Researcher: The target is a DUF86 domain-containing protein from Gemmatimonadota: MTSPESEARKALNRLLRAVEKSRREMESLAAAIRHAEGDDFPTDRYDEVADQLDFVTEFVHEEGRRLQNKILQAGGLEPGRVRRSST

The starting nanobody is: QVQLQESGGGLVQAGGSLRLSCAASGTFASFRFMGWYRQAPGKEREFVAAISKSGSTMYADSVKGRFTISRDNAKNTVYLQMNSLKPEDTAVYYCAVFRREGFSSDIEIYWGQGTQVTVSS

In silico complex, binder last:
Amino acid sequence: MTSPESEARKALNRLLRAVEKSRREMESLAAAIRHAEGDDFPTDRYDEVADQLDFVTEFVHEEGRRLQNKILQAGGLEPGRVRRSST
Amino acid sequence: QVQLQESGGGLVQAGGSLRLSCAASGTFASFRFMGWYRQAPGKEREFVAAISKSGSTMYADSVKGRFTISRDNAKNTVYLQMNSLKPEDTAVYYCAVFRREGFSSDIEIYWGQGTQVTVSS
């Protein structure tokens, strides 16, 4: 709150949560449209949206790492958080 | 499961070029996006480039204009053409492939063993 870096981190966290909410809403939408249209479901259109959400997620993670590295270079703050895989 | 086979690393002089390849195989038919990350000694692994199944690309600012990612969906293979190499590009380069079913919150990330790229001045 008291620094530009803190405000940037809060904004990145909000963006990540918004992307995850968008995934849940897109899953609900895709299920409803698939039920209504069956074999006519436009798979390529929905796959493109899924790809773009994944790119935004990776952008958020990369900006978070860049921000953390900048803080460490500016003088002895706690070690940056390492990005984790969910496998 | 999923197996990744990376190739193309090595030693090159500054200003030179290398082409990395990574073939993904296993019981899964396709991956959402594929990409490259790198890790220099004493640093965290950092994003380099990614390409989606549909061909959309994303690059780290430090490599934009010099590196080109591409993929061959029939072979499940991702490539990284690295031009105008600088000593700062020295790192172990890791292939990563991502699998997500639809819009699921679950994502599977598979990493290669890494290939060393060394750029001498």
């Amino acid at each position: 709150m008291t620094s530009p870096e803190s405000e940037a981190r809060k904004a990145l966290n909000r963006l990540l949560r918004a992307v995850e909410k968008s995934r849940r809403e897109m899953e609900s939408l895709a299920a409803a449209i698939r039920h209504a249209e069956g074999d006519d479901f436009p798979t390529d259109r929905y796959d493109e949206v899924a790809d773009q959400l994944d790119f935004v997620t990776e952008f958020v993670h990369e900006e978070g790492r860049r921000l953390q590295n900048k803080i460490l270079q500016a003088g002895g703050l706690e070690p940056g958080r390492v990005r984790r895989s969910s496998t | 499961q999923v197996q990744l086979q990376e190739s193309g690393g090595g030693l090159v002089q500054a200003g030179g070029s290398l082409r990395l390849s990574c073939a993904a195989s296993g019981t899964f038919a396709s991956f959402r996006f594929m990409g490259w990350y790198r890790q220099a000694p004493g640093k965290e692994r950092e994003f380099v480039a990614a390409i989606s199944k549909s061909g959309s690309t994303m690059y780290a600012d430090s490599v934009k204009g010099r590196f080109t990612i591409s993929r061959d969906n029939a072979k499940n293979t991702v490539y990284l053409q690295m031009n105008s190499l600088k000593p700062e590009d020295t790192a172990v380069y890791y292939c990563a492939v991502f699998r997500r079913e639809g819009f699921s919150s679950d994502i599977e990330i598979y990493w290669g063993q890494g290939t060393q790229v060394t750029v001498s001045s």

Numbering runs sequentially along each chain, not by an antibody scheme. How does the design sit?

Modeller: It lies against a helical, largely acidic surface. Binder Phe103 in CDR3 nestles among target Met26, Tyr46, Val49, Ala50 and Leu53. Binder Phe33, Ala50, Ser52, Ser56 and Met58 surround target Phe55. Binder Arg32 forms salt bridges with target Asp47 and Asp51, binder Arg100 pairs with target Asp54, and framework Tyr37 and Phe47 meet target Glu58. All structures and changes in binding here are predictions, not measurements.

Researcher: What do the binder edits Met58→Asn and Glu101→Asp do?

Modeller: Predicted affinity decreases. Met58 lies against target Phe55 and Glu58, while Glu101 has no steady partner. The variant cannot be placed reliably, so the cause is unclear, and the start remains the baseline.

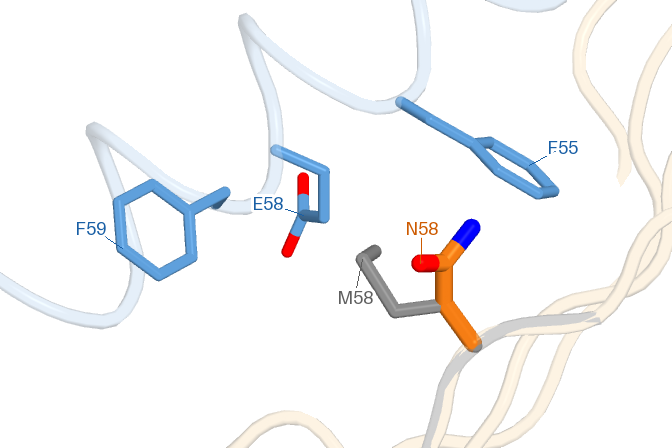
Met58→Asn on the earlier pose near target Phe55, Glu58 and Phe59, with the old side chain gray, the new orange and target residues blue. These views use one predicted model apiece and draw its polar contacts as dashes; the discussion ignores those that don't recur across predictions.

Researcher: And Phe33→Arg with Ser52→Thr?

Modeller: The pair is favored by the calculation and becomes the baseline. Arg33 in CDR1 keeps the contacts with target Asp54 and Phe55 and adds a salt bridge to Asp54. Thr52 in CDR2 retains target Asp51 and Phe55 and adds a hydrogen bond to Glu48. Both plausibly suit an acidic surface.

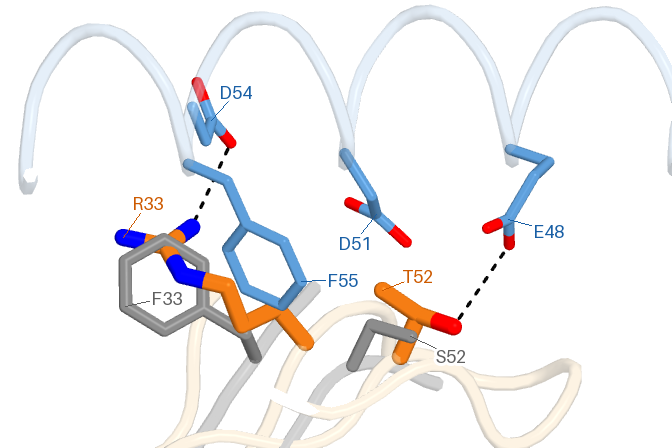
Phe33→Arg and Ser52→Thr with target Glu48, Asp51, Asp54 and Phe55.

Researcher: What about Thr52→Arg and Phe103→Tyr?

Modeller: Predicted affinity decreases sharply, and no dependable pose emerges. Arginine may crowd threonine's place beside target Phe55, or tyrosine's hydroxyl may suit the nonpolar patch around target Val49 poorly.

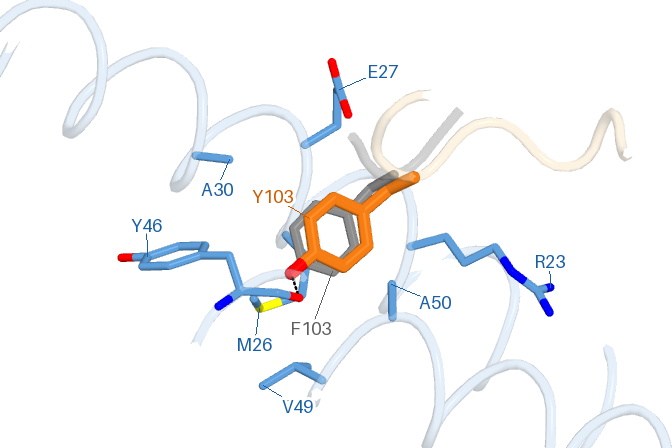
Phe103→Tyr with target Met26, Tyr46, Val49 and Ala50.

Researcher: Ser56→Leu alone?

Modeller: It is more likely to bind, by the model, and is kept. This CDR2 position trades hydrogen bonds to target Glu48 and Gln52 for nonpolar contact with Phe55. Binder Arg100 also gains a salt bridge to target Asp51, so the benefit may be partly indirect.

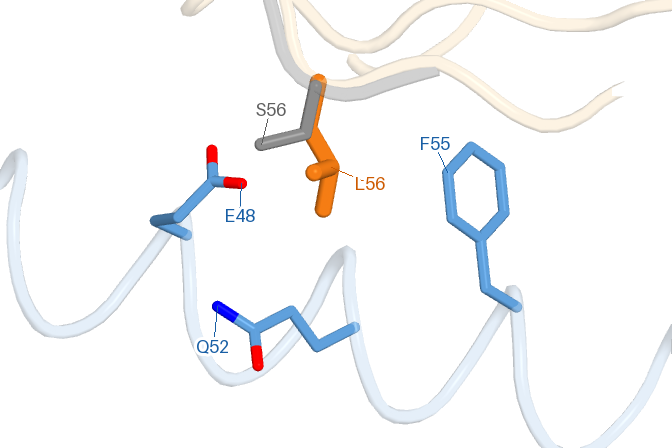
Ser56→Leu with target Glu48, Gln52 and Phe55.

Researcher: How do Met58→Asn and Glu101→Asp fare on this baseline?

Modeller: They are strongly disfavored by the calculation. Met58 here touches target Phe55, Glu58 and Phe59, and Glu101 still has no partner. Losing methionine's reach may matter, but the variant's placement is too uncertain to tell.

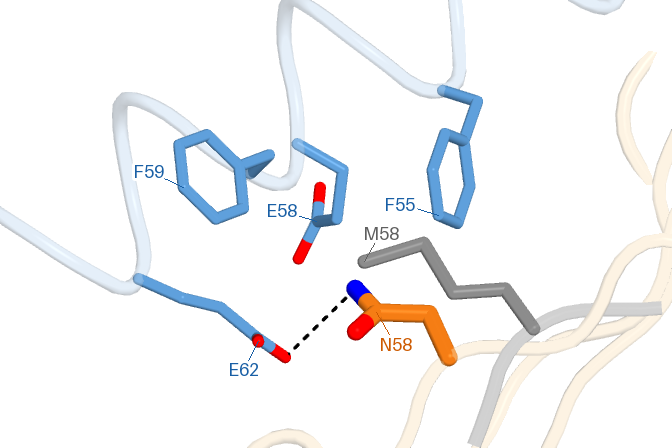
Met58→Asn with target Phe55, Glu58, Phe59 and Glu62.

Researcher: And Leu56→Ser with Met58→Asn?

Modeller: Predicted affinity decreases greatly. Ser56 regains target Glu48 but leaves Phe55, and Asn58 keeps only Phe55. Binder Tyr37 and Phe47 also lose target Glu58, suggesting that this side of the interface loosens.

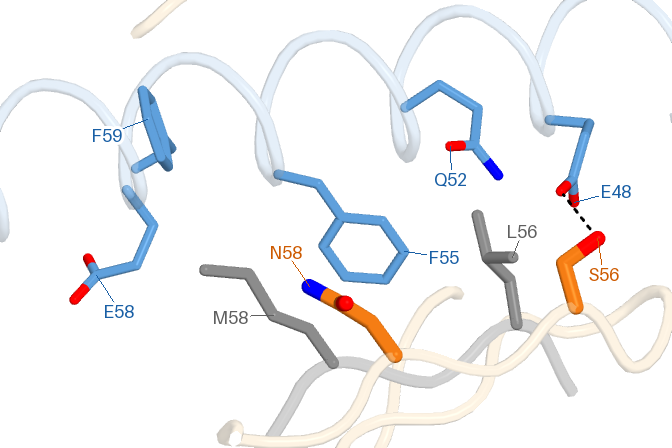
Met58→Asn and Leu56→Ser with target Glu48, Phe55, Glu58 and Phe59.

Researcher: What happens with Glu101→Asp and Ile107→Arg?

Modeller: Predicted affinity increases, and both CDR3 edits carry forward. The pose shifts, and Asp101 makes a backbone hydrogen bond to target Asp47 despite their like charges. Where Ile107 only grazed the target, Arg107 forms a salt bridge with Asp54, though near target Arg23. Binder Arg32 swaps its bridge from target Asp47 to Asp54. Neither edit can be credited alone.

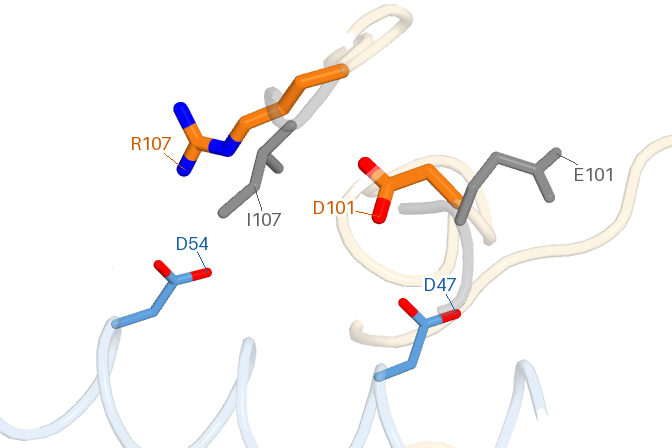
Ile107→Arg and Glu101→Asp with target Asp47 and Asp54, the old binder laid onto the new pose.

Researcher: Arg33→Phe with Gly102→Ser?

Modeller: That is much less likely to bind, by the model, and has no trustworthy pose. Phenylalanine cannot keep the salt bridge to target Asp54. Serine may also disturb the glycine backbone that hydrogen-bonds to target Arg34 and Asp47.

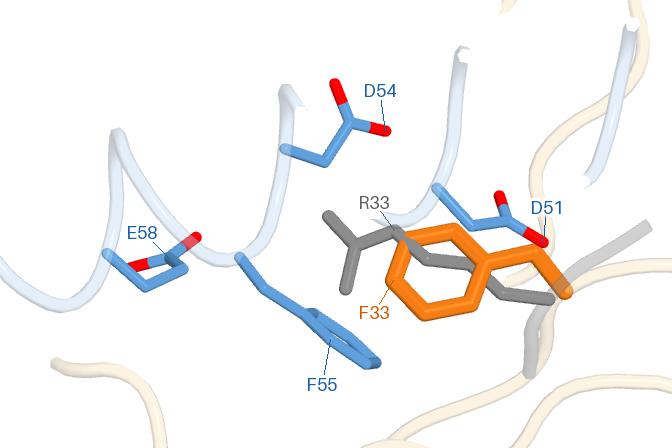
Arg33→Phe on the earlier pose with target Asp51, Asp54, Phe55 and Glu58.

Researcher: What does Arg32→Met do by itself?

Modeller: It causes a large decrease in predicted affinity, with no settled pose. Arg32 bridges target Asp51 and Asp54. Methionine is also long and flexible but uncharged, which suggests that the charge matters.

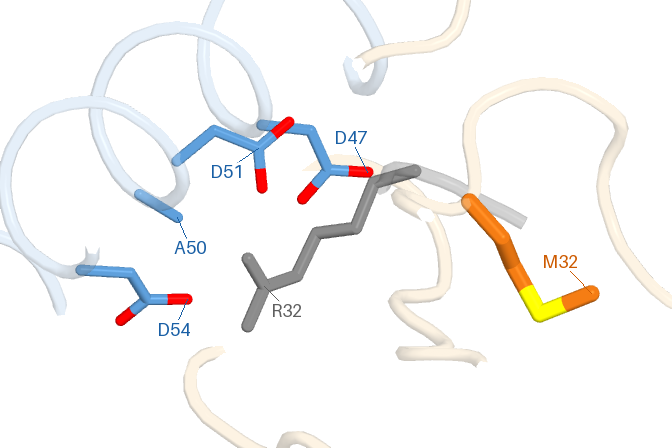
Arg32→Met on the earlier pose with target Asp47, Ala50, Asp51 and Asp54.

Researcher: Now take binder Ala50→Leu, Phe98→Tyr, Asp101→Leu and Phe103→Ile.

Modeller: The calculation strongly disfavors the set and cannot position it reliably. Binder Ala50 meets target Phe55, where leucine may be too bulky, and isoleucine lacks Phe103's broad ring. Phe98 only skims target Asp54, while Asp101 sits beside target Asp47. The effects cannot be separated.

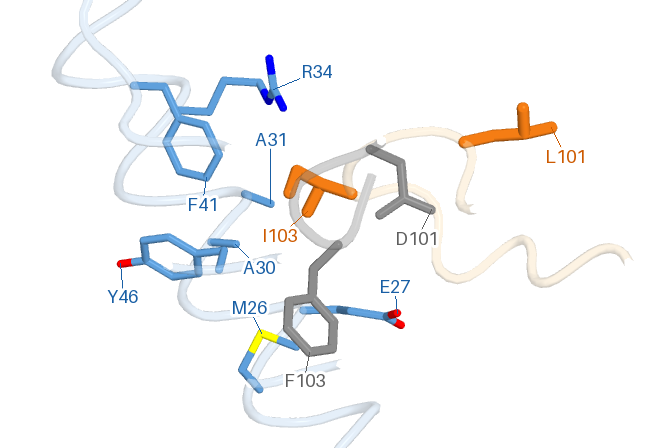
Phe103→Ile and Asp101→Leu with target Met26, Glu27, Arg34 and Tyr46.

Researcher: Asp101→Phe and Gly102→Thr?

Modeller: Predicted affinity decreases steeply. In a shifted pose, Phe101 keeps the backbone bond to target Asp47 and reaches Met26, Glu27, Ala30 and Tyr46. But binder Phe103 loses Met26 and Glu27, and Thr102 loses glycine's backbone bonds. The two rings seem to compete for one patch.

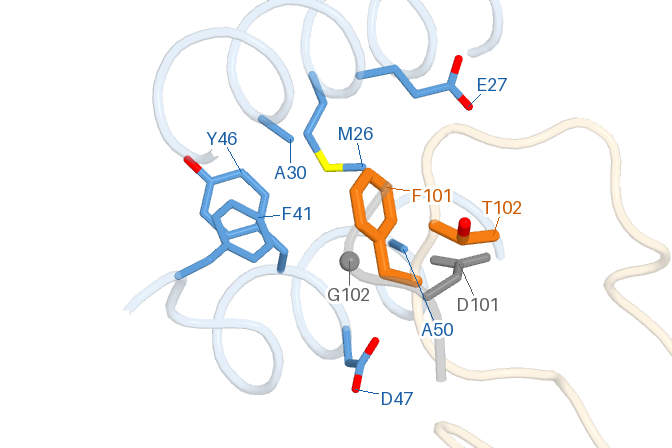
Asp101→Phe and Gly102→Thr with target Met26, Glu27, Tyr46 and Asp47.

Researcher: How about Thr52→Asn with Phe98→Tyr?

Modeller: By the model, this is far less likely to bind. Asn52 keeps target Asp51 but loses Phe55, perhaps for want of threonine's methyl group. Tyr98, like phenylalanine, hardly reaches target Asp54. These modest changes don't fully explain so large a drop.

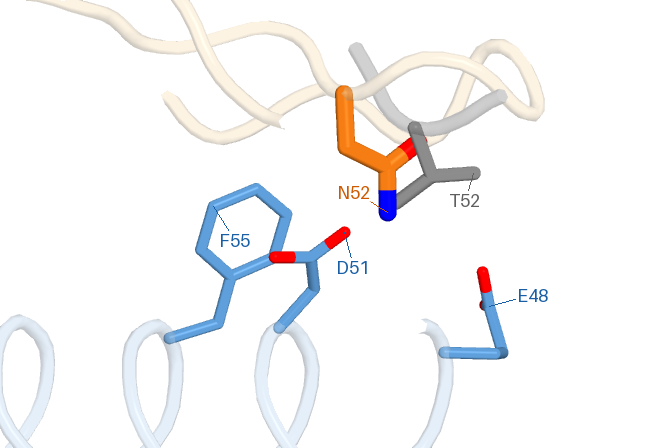
Thr52→Asn with target Glu48, Asp51 and Phe55.

Researcher: Arg100→Tyr with Gly102→Asp?

Modeller: They are heavily disfavored by the calculation, and the pose is unresolved. Tyrosine cannot replace Arg100's present salt bridge with target Asp44, and Asp102 would bring negative charge toward target Asp47. Either could hurt.

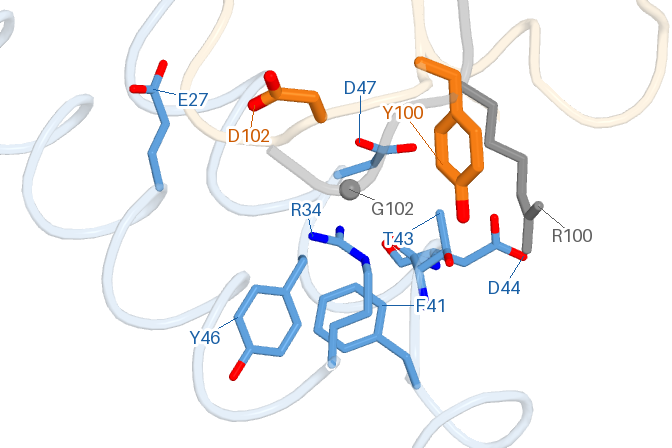
Gly102→Asp and Arg100→Tyr on the earlier pose with target Arg34, Thr43, Asp44 and Asp47.

Researcher: And binder Ala50→His with Phe103→Met?

Modeller: Predicted affinity decreases markedly, again without a reliable pose. Histidine may crowd target Phe55, and flexible methionine may fill the patch at target Met26, Tyr46 and Leu53 less well than a rigid ring.

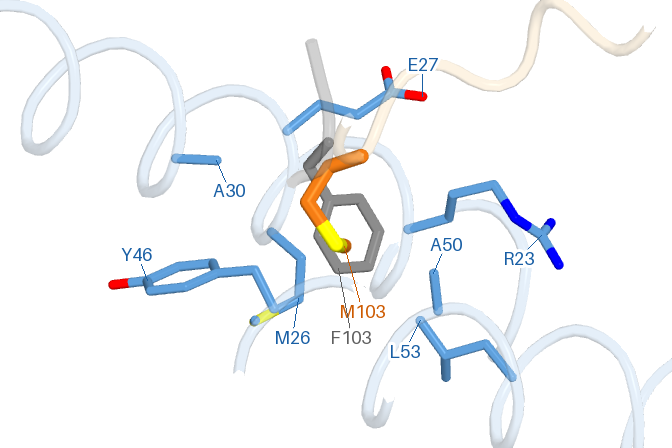
Phe103→Met with target Met26, Tyr46, Ala50 and Leu53.

Researcher: What of Phe31→Ile, Leu56→Thr, Met58→Asn and Arg99→Leu?

Modeller: This combination is more likely to bind, by the model, and becomes the baseline. Positions 31 and 99 have no steady contact before or after. Thr56 only brushes target Gln52 and Phe55, and Asn58 keeps Phe55 but gives up Glu58 and Phe59, so direct contacts don't explain the gain. It may come from new salt bridges, binder Arg33 to target Asp51 and binder Asp101 to target Arg34. Asn58, present in earlier losses, is evidently tolerated in this setting.

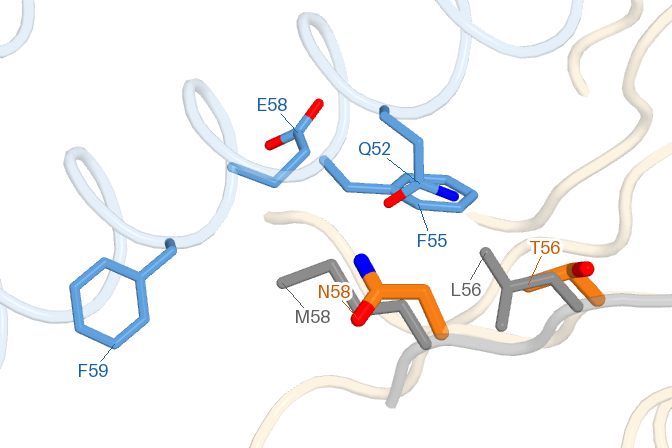
Met58→Asn and Leu56→Thr with target Gln52, Phe55, Glu58 and Phe59.

Researcher: Asp101→Tyr on its own?

Modeller: Predicted affinity decreases substantially. The pose shifts as tyrosine touches target Met26, Glu27 and Ala50, abandoning the Arg34 salt bridge and Asp47 backbone bond. Binder Arg33 also loses target Asp51. The ring apparently draws the loop away from its polar partners.

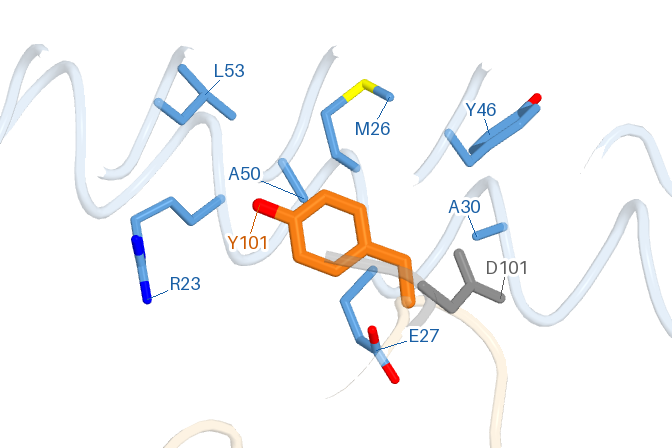
Asp101→Tyr with target Met26, Glu27 and Ala50, the old binder laid onto the new pose.

Researcher: Thr56→Tyr, Arg100→Leu, Asp101→Asn and Phe103→Tyr?

Modeller: The calculation disfavors them by a wide margin. Tyr56 gains closer contact with target Gln52 and Phe55, but Leu100 and Asn101 lose the salt bridges to target Asp44 and Arg34. Tyr103 hydrogen-bonds to the backbone of target Ala50 while losing Arg23, Val49 and Leu53. The losses probably outweigh the additions.

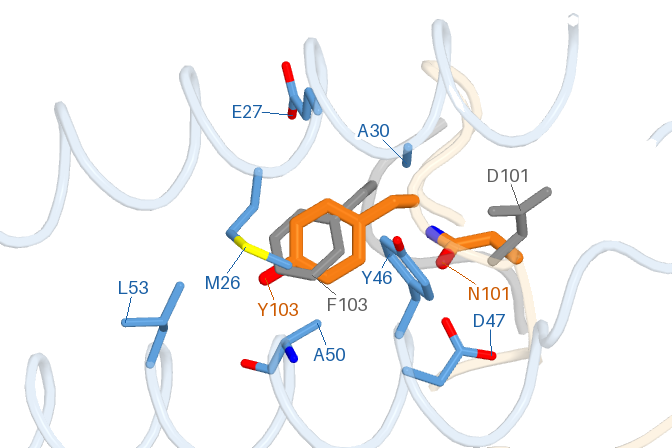
Phe103→Tyr and Asp101→Asn with target Tyr46, Asp47, Ala50 and Leu53.

Researcher: Arg32→His with Gly102→Lys?

Modeller: These make the design much less likely to bind, by the model. His32 offers a hydrogen bond to target Asp51 in place of salt bridges to Asp51 and Asp54. Lys102 loses the backbone bond to target Asp47, and binder Asp101 loses target Arg34. Adding positive charge at 102 does not appear to compensate.

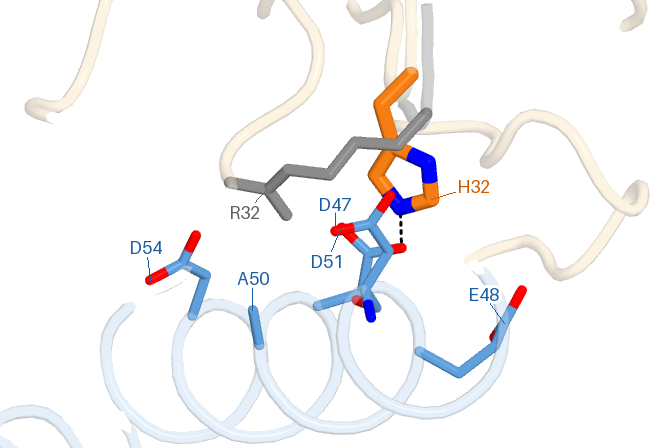
Arg32→His with target Asp47, Asp51 and Asp54.

Researcher: And binder Ala50→Thr with Arg100→Gly?

Modeller: There is a large decrease in predicted affinity. Gly100 loses target Thr43 and Asp44. Thr50 scarcely meets target Phe55, and binder Arg33 and Thr52 lose that ring too, so both regions seem weakened.

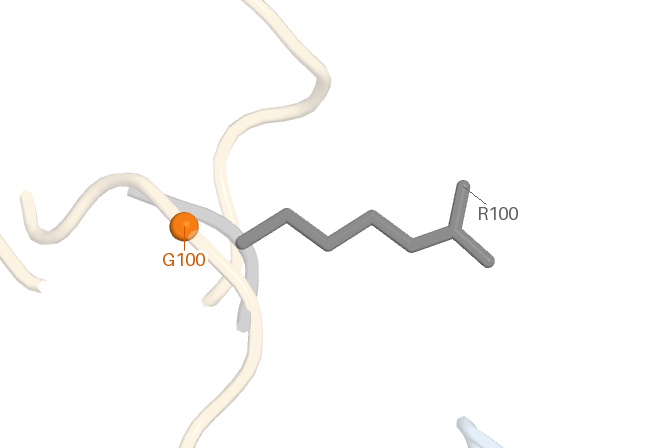
Arg100→Gly with the old binder laid onto the new pose and no target residue near enough to draw.

Researcher: Which design is best overall?

Modeller: The baseline from the Phe31→Ile, Leu56→Thr, Met58→Asn and Arg99→Leu trial, which also carries Arg33, Thr52, Asp101 and Arg107. It is far more likely to bind than the start, by the model, and its interface is confidently predicted. Its sequence is: QVQLQESGGGLVQAGGSLRLSCAASGTFASIRRMGWYRQAPGKEREFVAAITKSGTTNYADSVKGRFTISRDNAKNTVYLQMNSLKPEDTAVYYCAVFLRDGFSSDREIYWGQGTQVTVSS

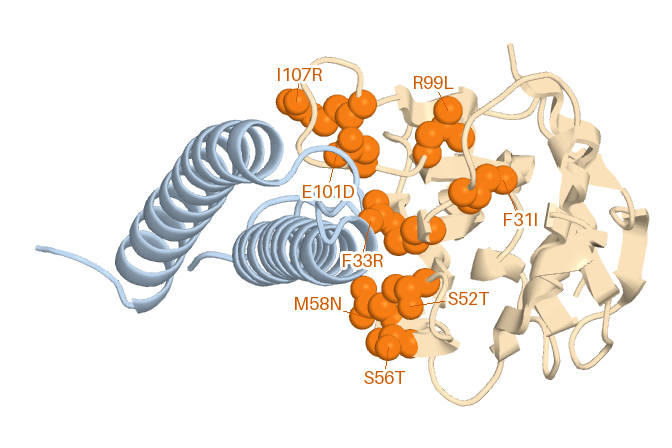
The final complex, target pale blue and binder pale orange, with side chains that differ from the start as orange spheres.

Researcher: What does this target want from a binder?

Modeller: The predictions favor well-placed charges around two nonpolar contacts. Binder Arg32 and Arg33 pair with target Asp51 and Asp54, binder Lys53 and Arg100 with target Asp44, and binder Arg107, in this pose, with target Glu27. Binder Asp101 faces target Arg34 and, with Gly102, makes backbone bonds to target Asp47.

Binder Phe103 fills the patch formed by target Met26, Tyr46, Val49, Ala50 and Leu53. Small side chains, binder Ala50 and Thr52, suit target Phe55, while framework Tyr37 and Phe47 hold target Glu58. What suits binder positions 56 and 58 appears to depend on context.

The predictions disfavor removing the charge at binder position 32 or putting an aromatic ring at 101, and single edits support both. They also argue against enlarging binder Ala50 or Gly102 and replacing Arg33, Thr52, Arg100 or Phe103, though that evidence comes only from combined edits.